Designing a minibinder against an MmcQ/YjbR family protein

The target is an MmcQ/YjbR family DNA-binding protein from Acidobacteriota.

Target sequence: MNIEQLRKYCLSFQGATEDIKWGADLCFSVGAKMFCVTGADGGGGMSFKCTPQKFDELIERQGIDPAAYVGRYKWVHISNQKAVTPKELKDLIAESYRLVFDKLPPNVKKSIS

Starting binder sequence: NLLRYSEEFYRAYEDDGYLPRRPGPLEEEIRKSGVSERVRRAFREFLEALETGDEERIERALERFMRLLRRELEANQ

The predicted pose of the binder on its target:
Amino acid sequence: MNIEQLRKYCLSFQGATEDIKWGADLCFSVGAKMFCVTGADGGGGMSFKCTPQKFDELIERQGIDPAAYVGRYKWVHISNQKAVTPKELKDLIAESYRLVFDKLPPNVKKSIS
Amino acid sequence: NLLRYSEEFYRAYEDDGYLPRRPGPLEEEIRKSGVSERVRRAFREFLEALETGDEERIERALERFMRLLRRELEANQ
């Protein structure tokens, strides 16, 4: 999945937006909360949130590491997409979106739905 | 760009629990700026804290950097 395919997929989720942040990364958000991050130049892989159980499972794979996580959320970084199938990657990004959406304030969720 | 990138870093950490992996543009903005040595040192300490993975150290260093940067930019208005 290249950056243009990733953009199209991430922006297909209801209420999803994109922004380039800190001059380097293309960030996809819902309700002003990020669910996926990739290099704006198409390099550097991609990062997203996952459940703690999925986090422990994924970081054991070559090409998937903790995304220098500090604090409240489990982010993983995929440096090599061969570590996942295309279907698995889409499912993981969709779960990241769901995790973020589910924690939005009720009034924000309502405005998106 | 210096304040905008710095605020975006801070919010990514505070709001999303994400530590940006590509600090180069922010480093360049600091280098280009006329900010004081105090602000530059605070930024270096933040980058050093990131390498340790120590959450408390990272949070303190980032908050100190942001506080000093905001104060200095406000004073120069």
């Amino acid at each position: 999945m290249n950056i243009e395919q990733l953009r199209k997929y991430c922006l297909s989720f209801q209420g999803a937006t994109e922004d380039i942040k800190w001059g380097a990364d293309l960030c996809f958000s819902v309700g002003a909360k990020m669910f996926c991050v990739t290099g704006a130049d198409g390099g550097g892989g991609m990062s997203f949130k996952c459940t703690p159980q999925k986090f422990d499972e994924l970081i054991e794979r070559q090409g998937i590491d903790p995304a220098a996580y500090v604090g409240r959320y489990k982010w993983v970084h995929i440096s090599n997409q061969k570590a996942v199938t295309p279907k698995e990657l889409k499912d993981l990004i969709a779960e990241s979106y769901r995790l973020v959406f589910d924690k939005l304030p009720p009034n924000v969720k309502k405005s998106i739905s | 760009n210096l304040l905008r990138y710095s605020e975006e870093f801070y919010r990514a950490y505070e709001d999303d629990g994400y530590l940006p992996r590509r600090p180069g543009p922010l480093e360049e903005e600091i280098r280009k700026s006329g900010v004081s040595e105090r602000v530059r040192r605070a930024f270096r300490e933040f980058l050093e804290a990131l390498e340790t993975g120590d959450e408390e150290r990272i949070e303190r260093a980032l908050e100190r950097f942001m506080r000093l940067l905001r104060r200095e930019l406000e004073a120069n208005q």

All structures and outcomes here are computed predictions, and none has been checked by experiment.

Trial 1. Bearing Y5W, the binder is predicted to bind the target less strongly. Position 5, in the first helix, lies against target W22 and G23 with either ring, so the contacts do not explain the drop. The starting sequence remains the working design.

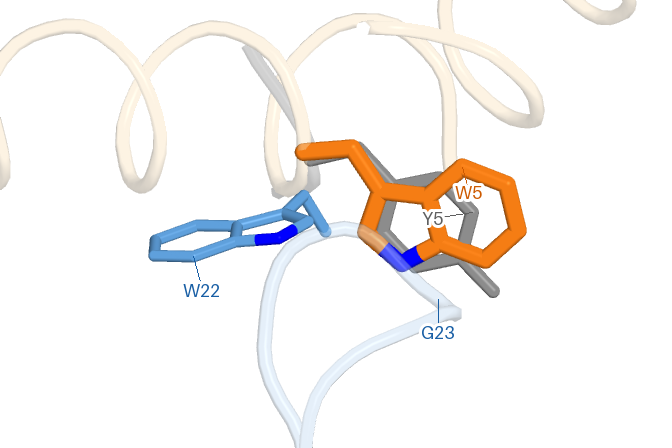
Y5W beside target W22 and G23, with the old side chain in gray, the new one in orange and target residues in blue. Throughout, dashed lines are the polar contacts of just the one model drawn; the text follows the consensus of the predictions, so the two can differ.

Trial 2. The E55Q variant's predicted affinity is about the same as the working design's. In the fourth helix, E55 rests against target V70 and hydrogen-bonds to the backbone of G71. Glutamine gives up that bond but touches both Y69 and V70, perhaps an even trade. The change is not kept.

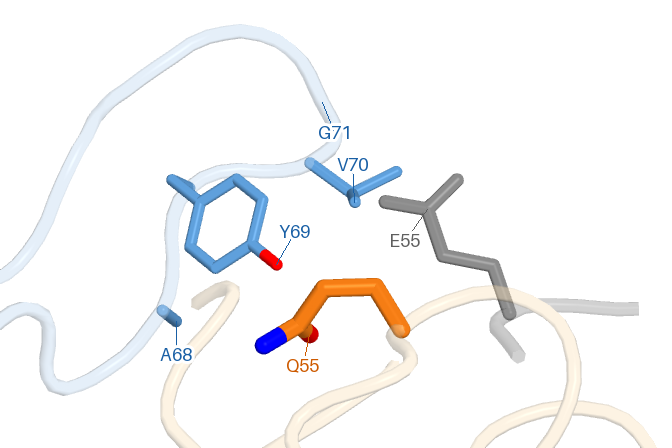
E55Q with target A68, Y69, V70 and G71.

Trial 3. The binder with Y5W/F9L/E14R is a stronger predicted hit and becomes the working design. All three changes lie in the first helix. W5 still meets target W22 and G23, and L9 takes over phenylalanine's contact with W22. R14 drops the backbone hydrogen bond that E14 made to target R72, while binder R22 loses its contact with target A24 and its salt bridge to D41. These losses do not explain a gain. Since Y5W alone was unfavorable, the benefit presumably comes from the other changes or the combination.

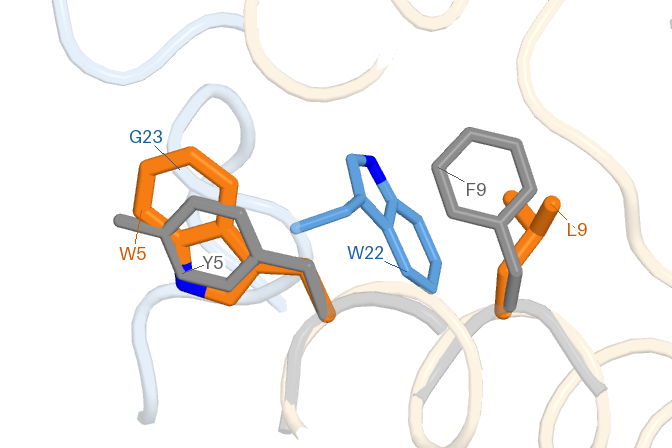
Y5W and F9L with target W22 and G23.

Trial 4. In the W5F/D16F/R21F variant, the modelled interaction is greatly weakened, and the binder cannot be placed reliably. Besides shrinking the ring at position 5 and replacing a loop arginine that grazes target A68, the trial removes D16. That residue touches target M34 and hydrogen-bonds to its backbone, which a phenylalanine side chain cannot do. This is a plausible cause, though not an isolated one.

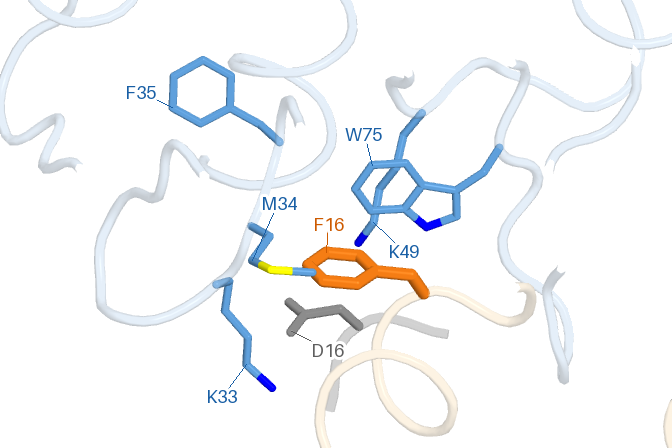
D16F, overlaid on the earlier design's pose, with target K33, M34 and W75.

Trial 5. The model estimates that Y18V sharply diminishes binding. From the binder's loop, Y18 reaches target W22, M34, V37 and W75, whereas valine retains only W75. Binder L9 also loses target W22, and the return of binder R22's salt bridge to target D41 does not compensate. This hydrophobic cluster appears to need a large ring to fill it.

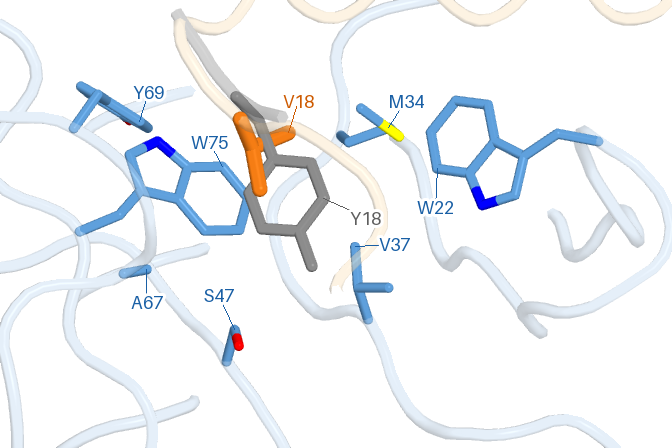
Y18V among target W22, M34, V37 and W75.

Trial 6. Carrying E8D/A12V/D15E, the modelled complex appears less stable than the working design's. In the first helix, the shorter D8 loses E8's contact with target K21 and its hydrogen bond to the backbone of W22. V12 touches target K21 and M34 as well as W22, and E15 preserves the backbone hydrogen bond to K33. Binder R11 now sits near the like-charged target K21. The lost bond, crowding or repulsion could each contribute.

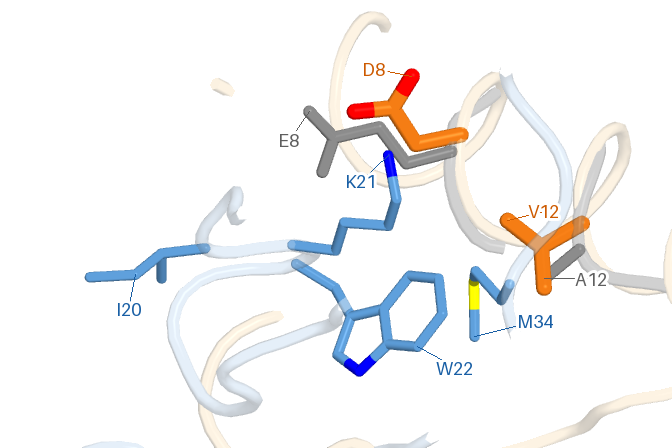
A12V and E8D with target I20, K21, W22 and M34.

Trial 7. Bearing A12E, the binder is expected to bind far less strongly, and no trustworthy arrangement emerges. The methyl group of A12 sits against target W22. Glutamate probably brings too much bulk, along with a charge that is costly to bury.

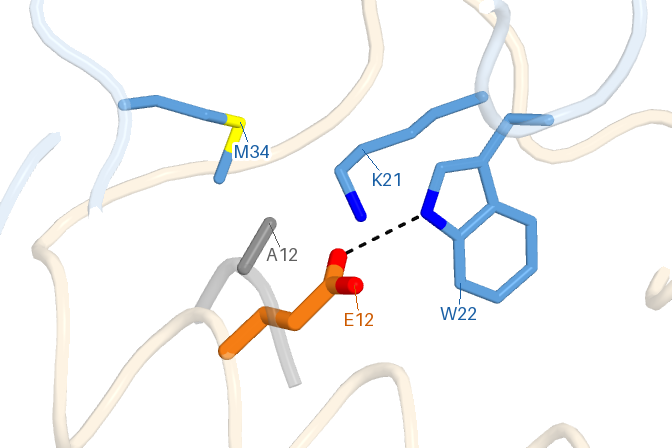
A12E with target K21, W22 and M34.

Trial 8. The W5F/E8A/R21F variant's predicted affinity is much lower, and its position on the target is uncertain. Alanine cannot reproduce E8's side-chain hydrogen bond to the target W22 backbone. However, W5F and R21F also appeared together in trial 4, so either could contribute to both results.

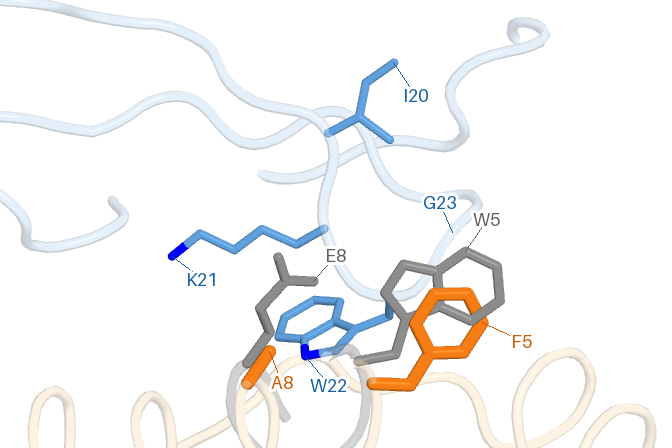
W5F and E8A with target I20, K21, W22 and G23.

Trial 9. The binder with A12W/R21Y/P25V is a far weaker predicted hit, with no dependable binding mode. P25, in the second helix, had rested against target G23 and A24, and binder R21 had only brushed target A68. Tryptophan in place of the small A12 may crowd target W22, but the three effects cannot be separated.

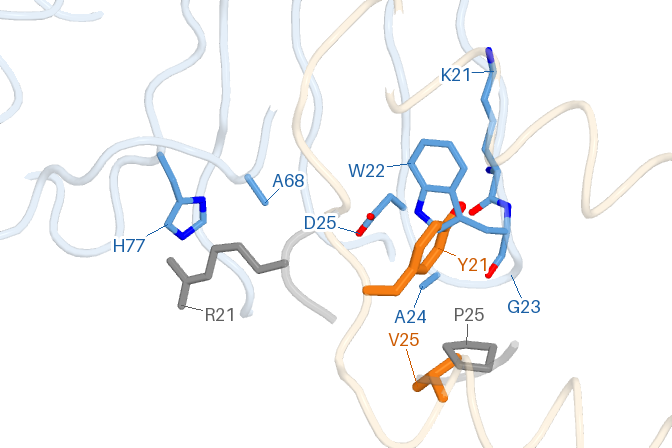
P25V and R21Y, overlaid on the earlier design's pose, with target G23, A24, A68 and H77.

Trial 10. In the W5P/R21K/L50Y variant, the computed interaction is much weakened. P5 keeps target W22 but loses G23, and proline may disturb the first helix. Binder K21 reaches target H77 and Y50, in the third helix, reaches target Y69, where the old residues each only grazed A68. New contacts do not guarantee a better design.

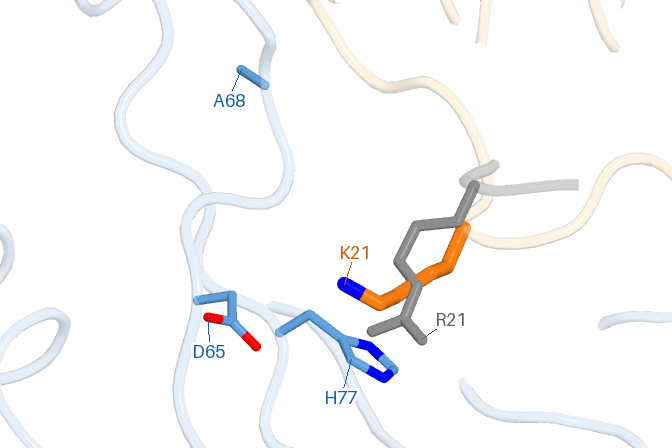
R21K with target D65, A68 and H77.

Trial 11. The model estimates that Y13K boosts binding, and this variant becomes the working design. Y13, in the first helix, had no lasting target contact in the previous working design, whereas K13 lies against target Y69. Binder E59, in the fourth helix, now also touches Y69 and hydrogen-bonds to it. Lysine's long, flexible chain suits an aromatic neighbor, and it may let both helices settle around this target loop.

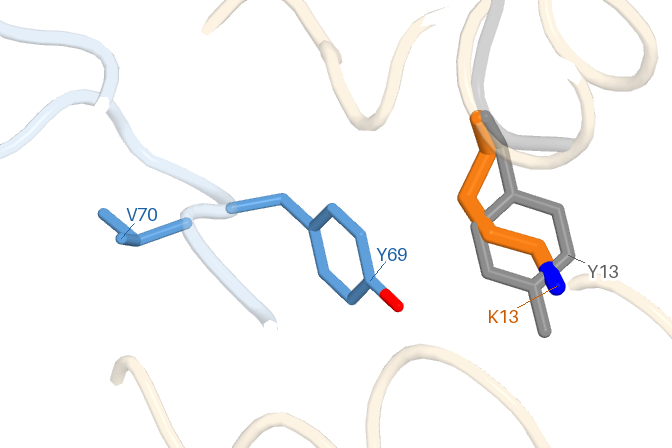
Y13K with target Y69 and V70.

Trial 12. Carrying E8D/Y18Q/P20A, the predicted complex appears far less stable, and its geometry is unresolved. All three original residues touch target W22. The trial shortens E8, removes the Y18 ring and replaces a rigid loop proline. Trial 5 makes the lost ring a likely contributor.

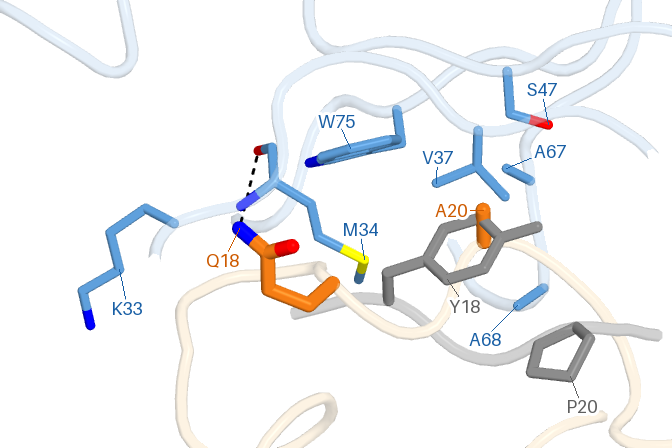
Y18Q and P20A with target M34, V37, S47 and W75.

Trial 13. Bearing D16E/R21Q/E55R, the binder is predicted to bind much less strongly and finds no reliable placement. Glutamate keeps D16's charge, but its extra length may spoil the hydrogen bond to the target M34 backbone. Binder R21 had touched target A68, and E55R reverses the charge of a residue bonded to the backbone of target V70 and G71. No change can be singled out.

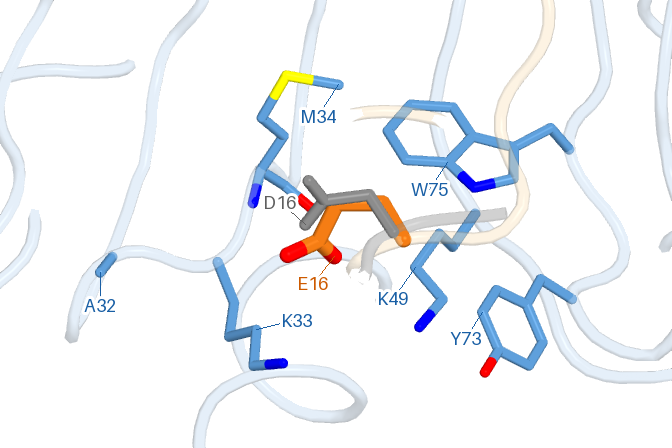
D16E, overlaid on the earlier design's pose, with target K33, M34 and W75.

Trial 14. The W5M/D16H/P20E variant's computed affinity is far lower, with no convincing docked structure. The rings of W5 and P20, both against target W22, give way to flexible chains, one of them charged. Histidine may also fit poorly where D16 meets the target M34 backbone.

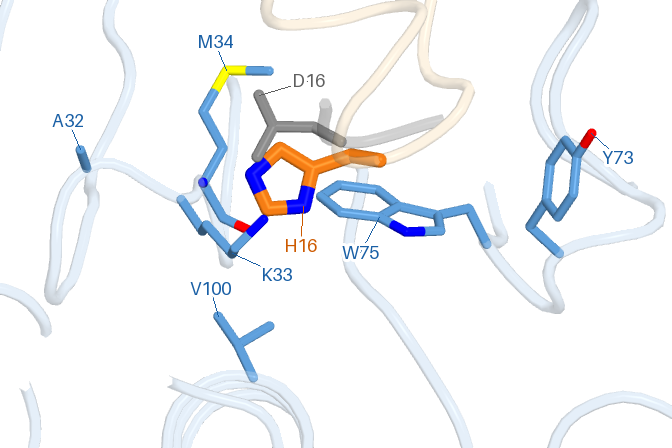
D16H with target K33, M34, Y73 and W75.

Trial 15. The binder with A12M is a much weaker predicted hit, and the model cannot settle where it sits. Methionine is hydrophobic, yet it fares poorly beside target W22, just as glutamate did. Size, more than charge, therefore seems to be the limit at position 12.

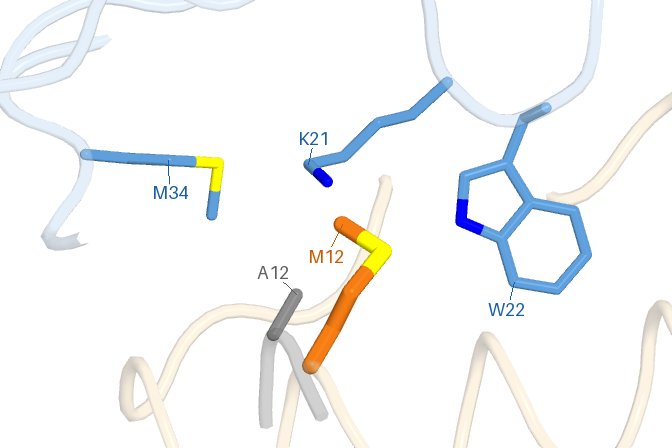
A12M with target K21, W22 and M34.

Trial 16. In the L9Y variant, the predicted interaction is greatly weakened. Y9 still touches target W22, but binder E59 loses its hydrogen bond and packing with target Y69. The larger, more polar side chain may shift the binder enough to disturb another part of the interface.

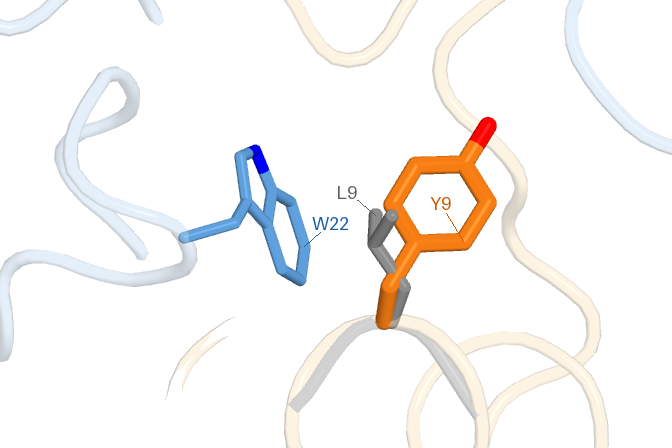
L9Y with target W22.

Trial 17. The model estimates that L50Q diminishes binding. Leucine only skims target A68, and glutamine makes no persistent target contact. Binder E59 again loses target Y69, suggesting that L50 matters indirectly, perhaps by helping to position the binder's helices.

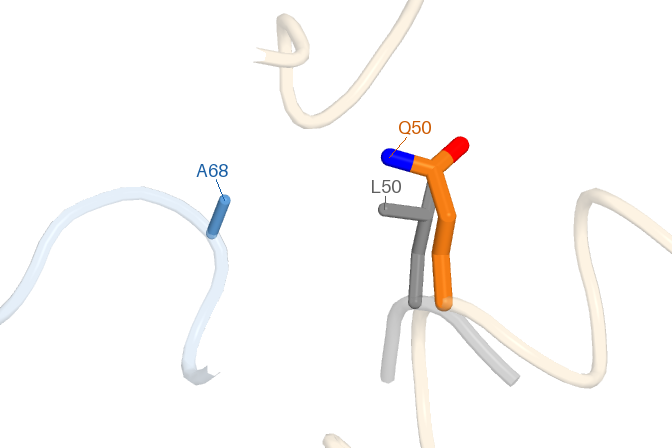
L50Q with target A68.

Trial 18. Carrying K13F/Y18G/E55D, the modelled complex appears far less stable and has no well-defined arrangement. Glycine removes the Y18 side chain from the hydrophobic cluster. K13F replaces the lysine against target Y69, and E55D shortens the side chain reaching the backbone of target V70 and G71. The missing ring could suffice, although it is not tested alone here.

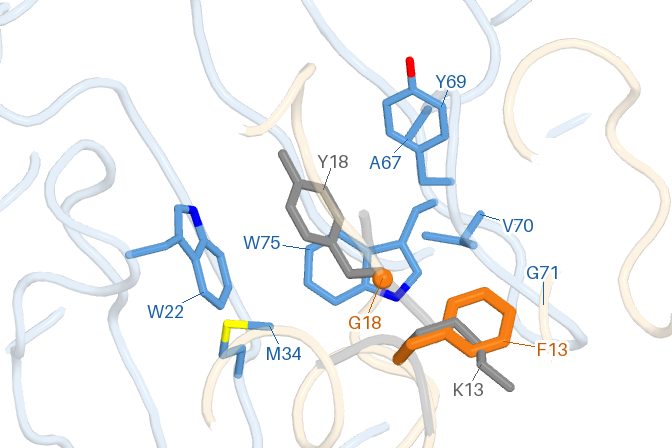
Y18G and K13F with target W22, M34, Y69, V70 and W75.

The best design overall comes from trial 11 and carries Y5W/F9L/Y13K/E14R. It is predicted to bind far better than the starting design, with a confidently modelled interface.

Final binder sequence: NLLRWSEELYRAKRDDGYLPRRPGPLEEEIRKSGVSERVRRAFREFLEALETGDEERIERALERFMRLLRRELEANQ

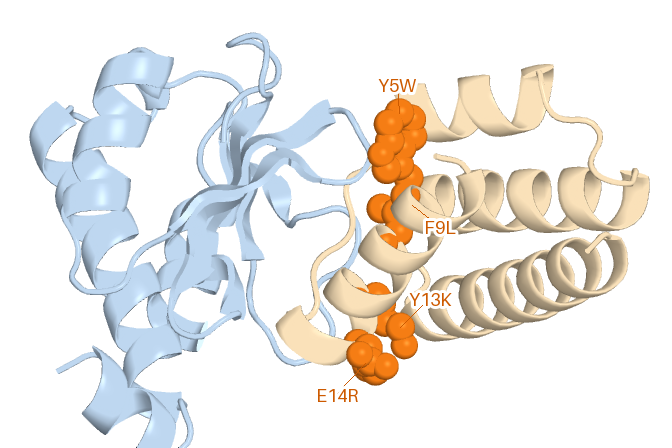
The final complex, with the target in pale blue, the binder in pale orange and the side chains that differ from the start as orange spheres.

The predictions favor a binder that surrounds target W22, here with W5, E8, L9, A12, Y18 and P20. The clearest preferences, each supported by a single change, are a large aromatic residue at 18 to reach target M34, V37 and W75, a very small residue at 12, and leucine over tyrosine at 9. Tryptophan at 5 belongs to the best design but shows no benefit alone.

They also favor engaging the target loop from Y69 to G71, with lysine at binder position 13 and glutamate at 59 against Y69, and leucine at 50 as a likely support. Position 55 tolerated glutamine in the starting design. Binder E8 and D16, which hydrogen-bond to the target backbone at W22 and M34, seem worth keeping, although they were only changed in combination. The changes to avoid, by these predictions, are added bulk at 12, loss of the ring at 18, and substitutions that draw binder E59 away from target Y69.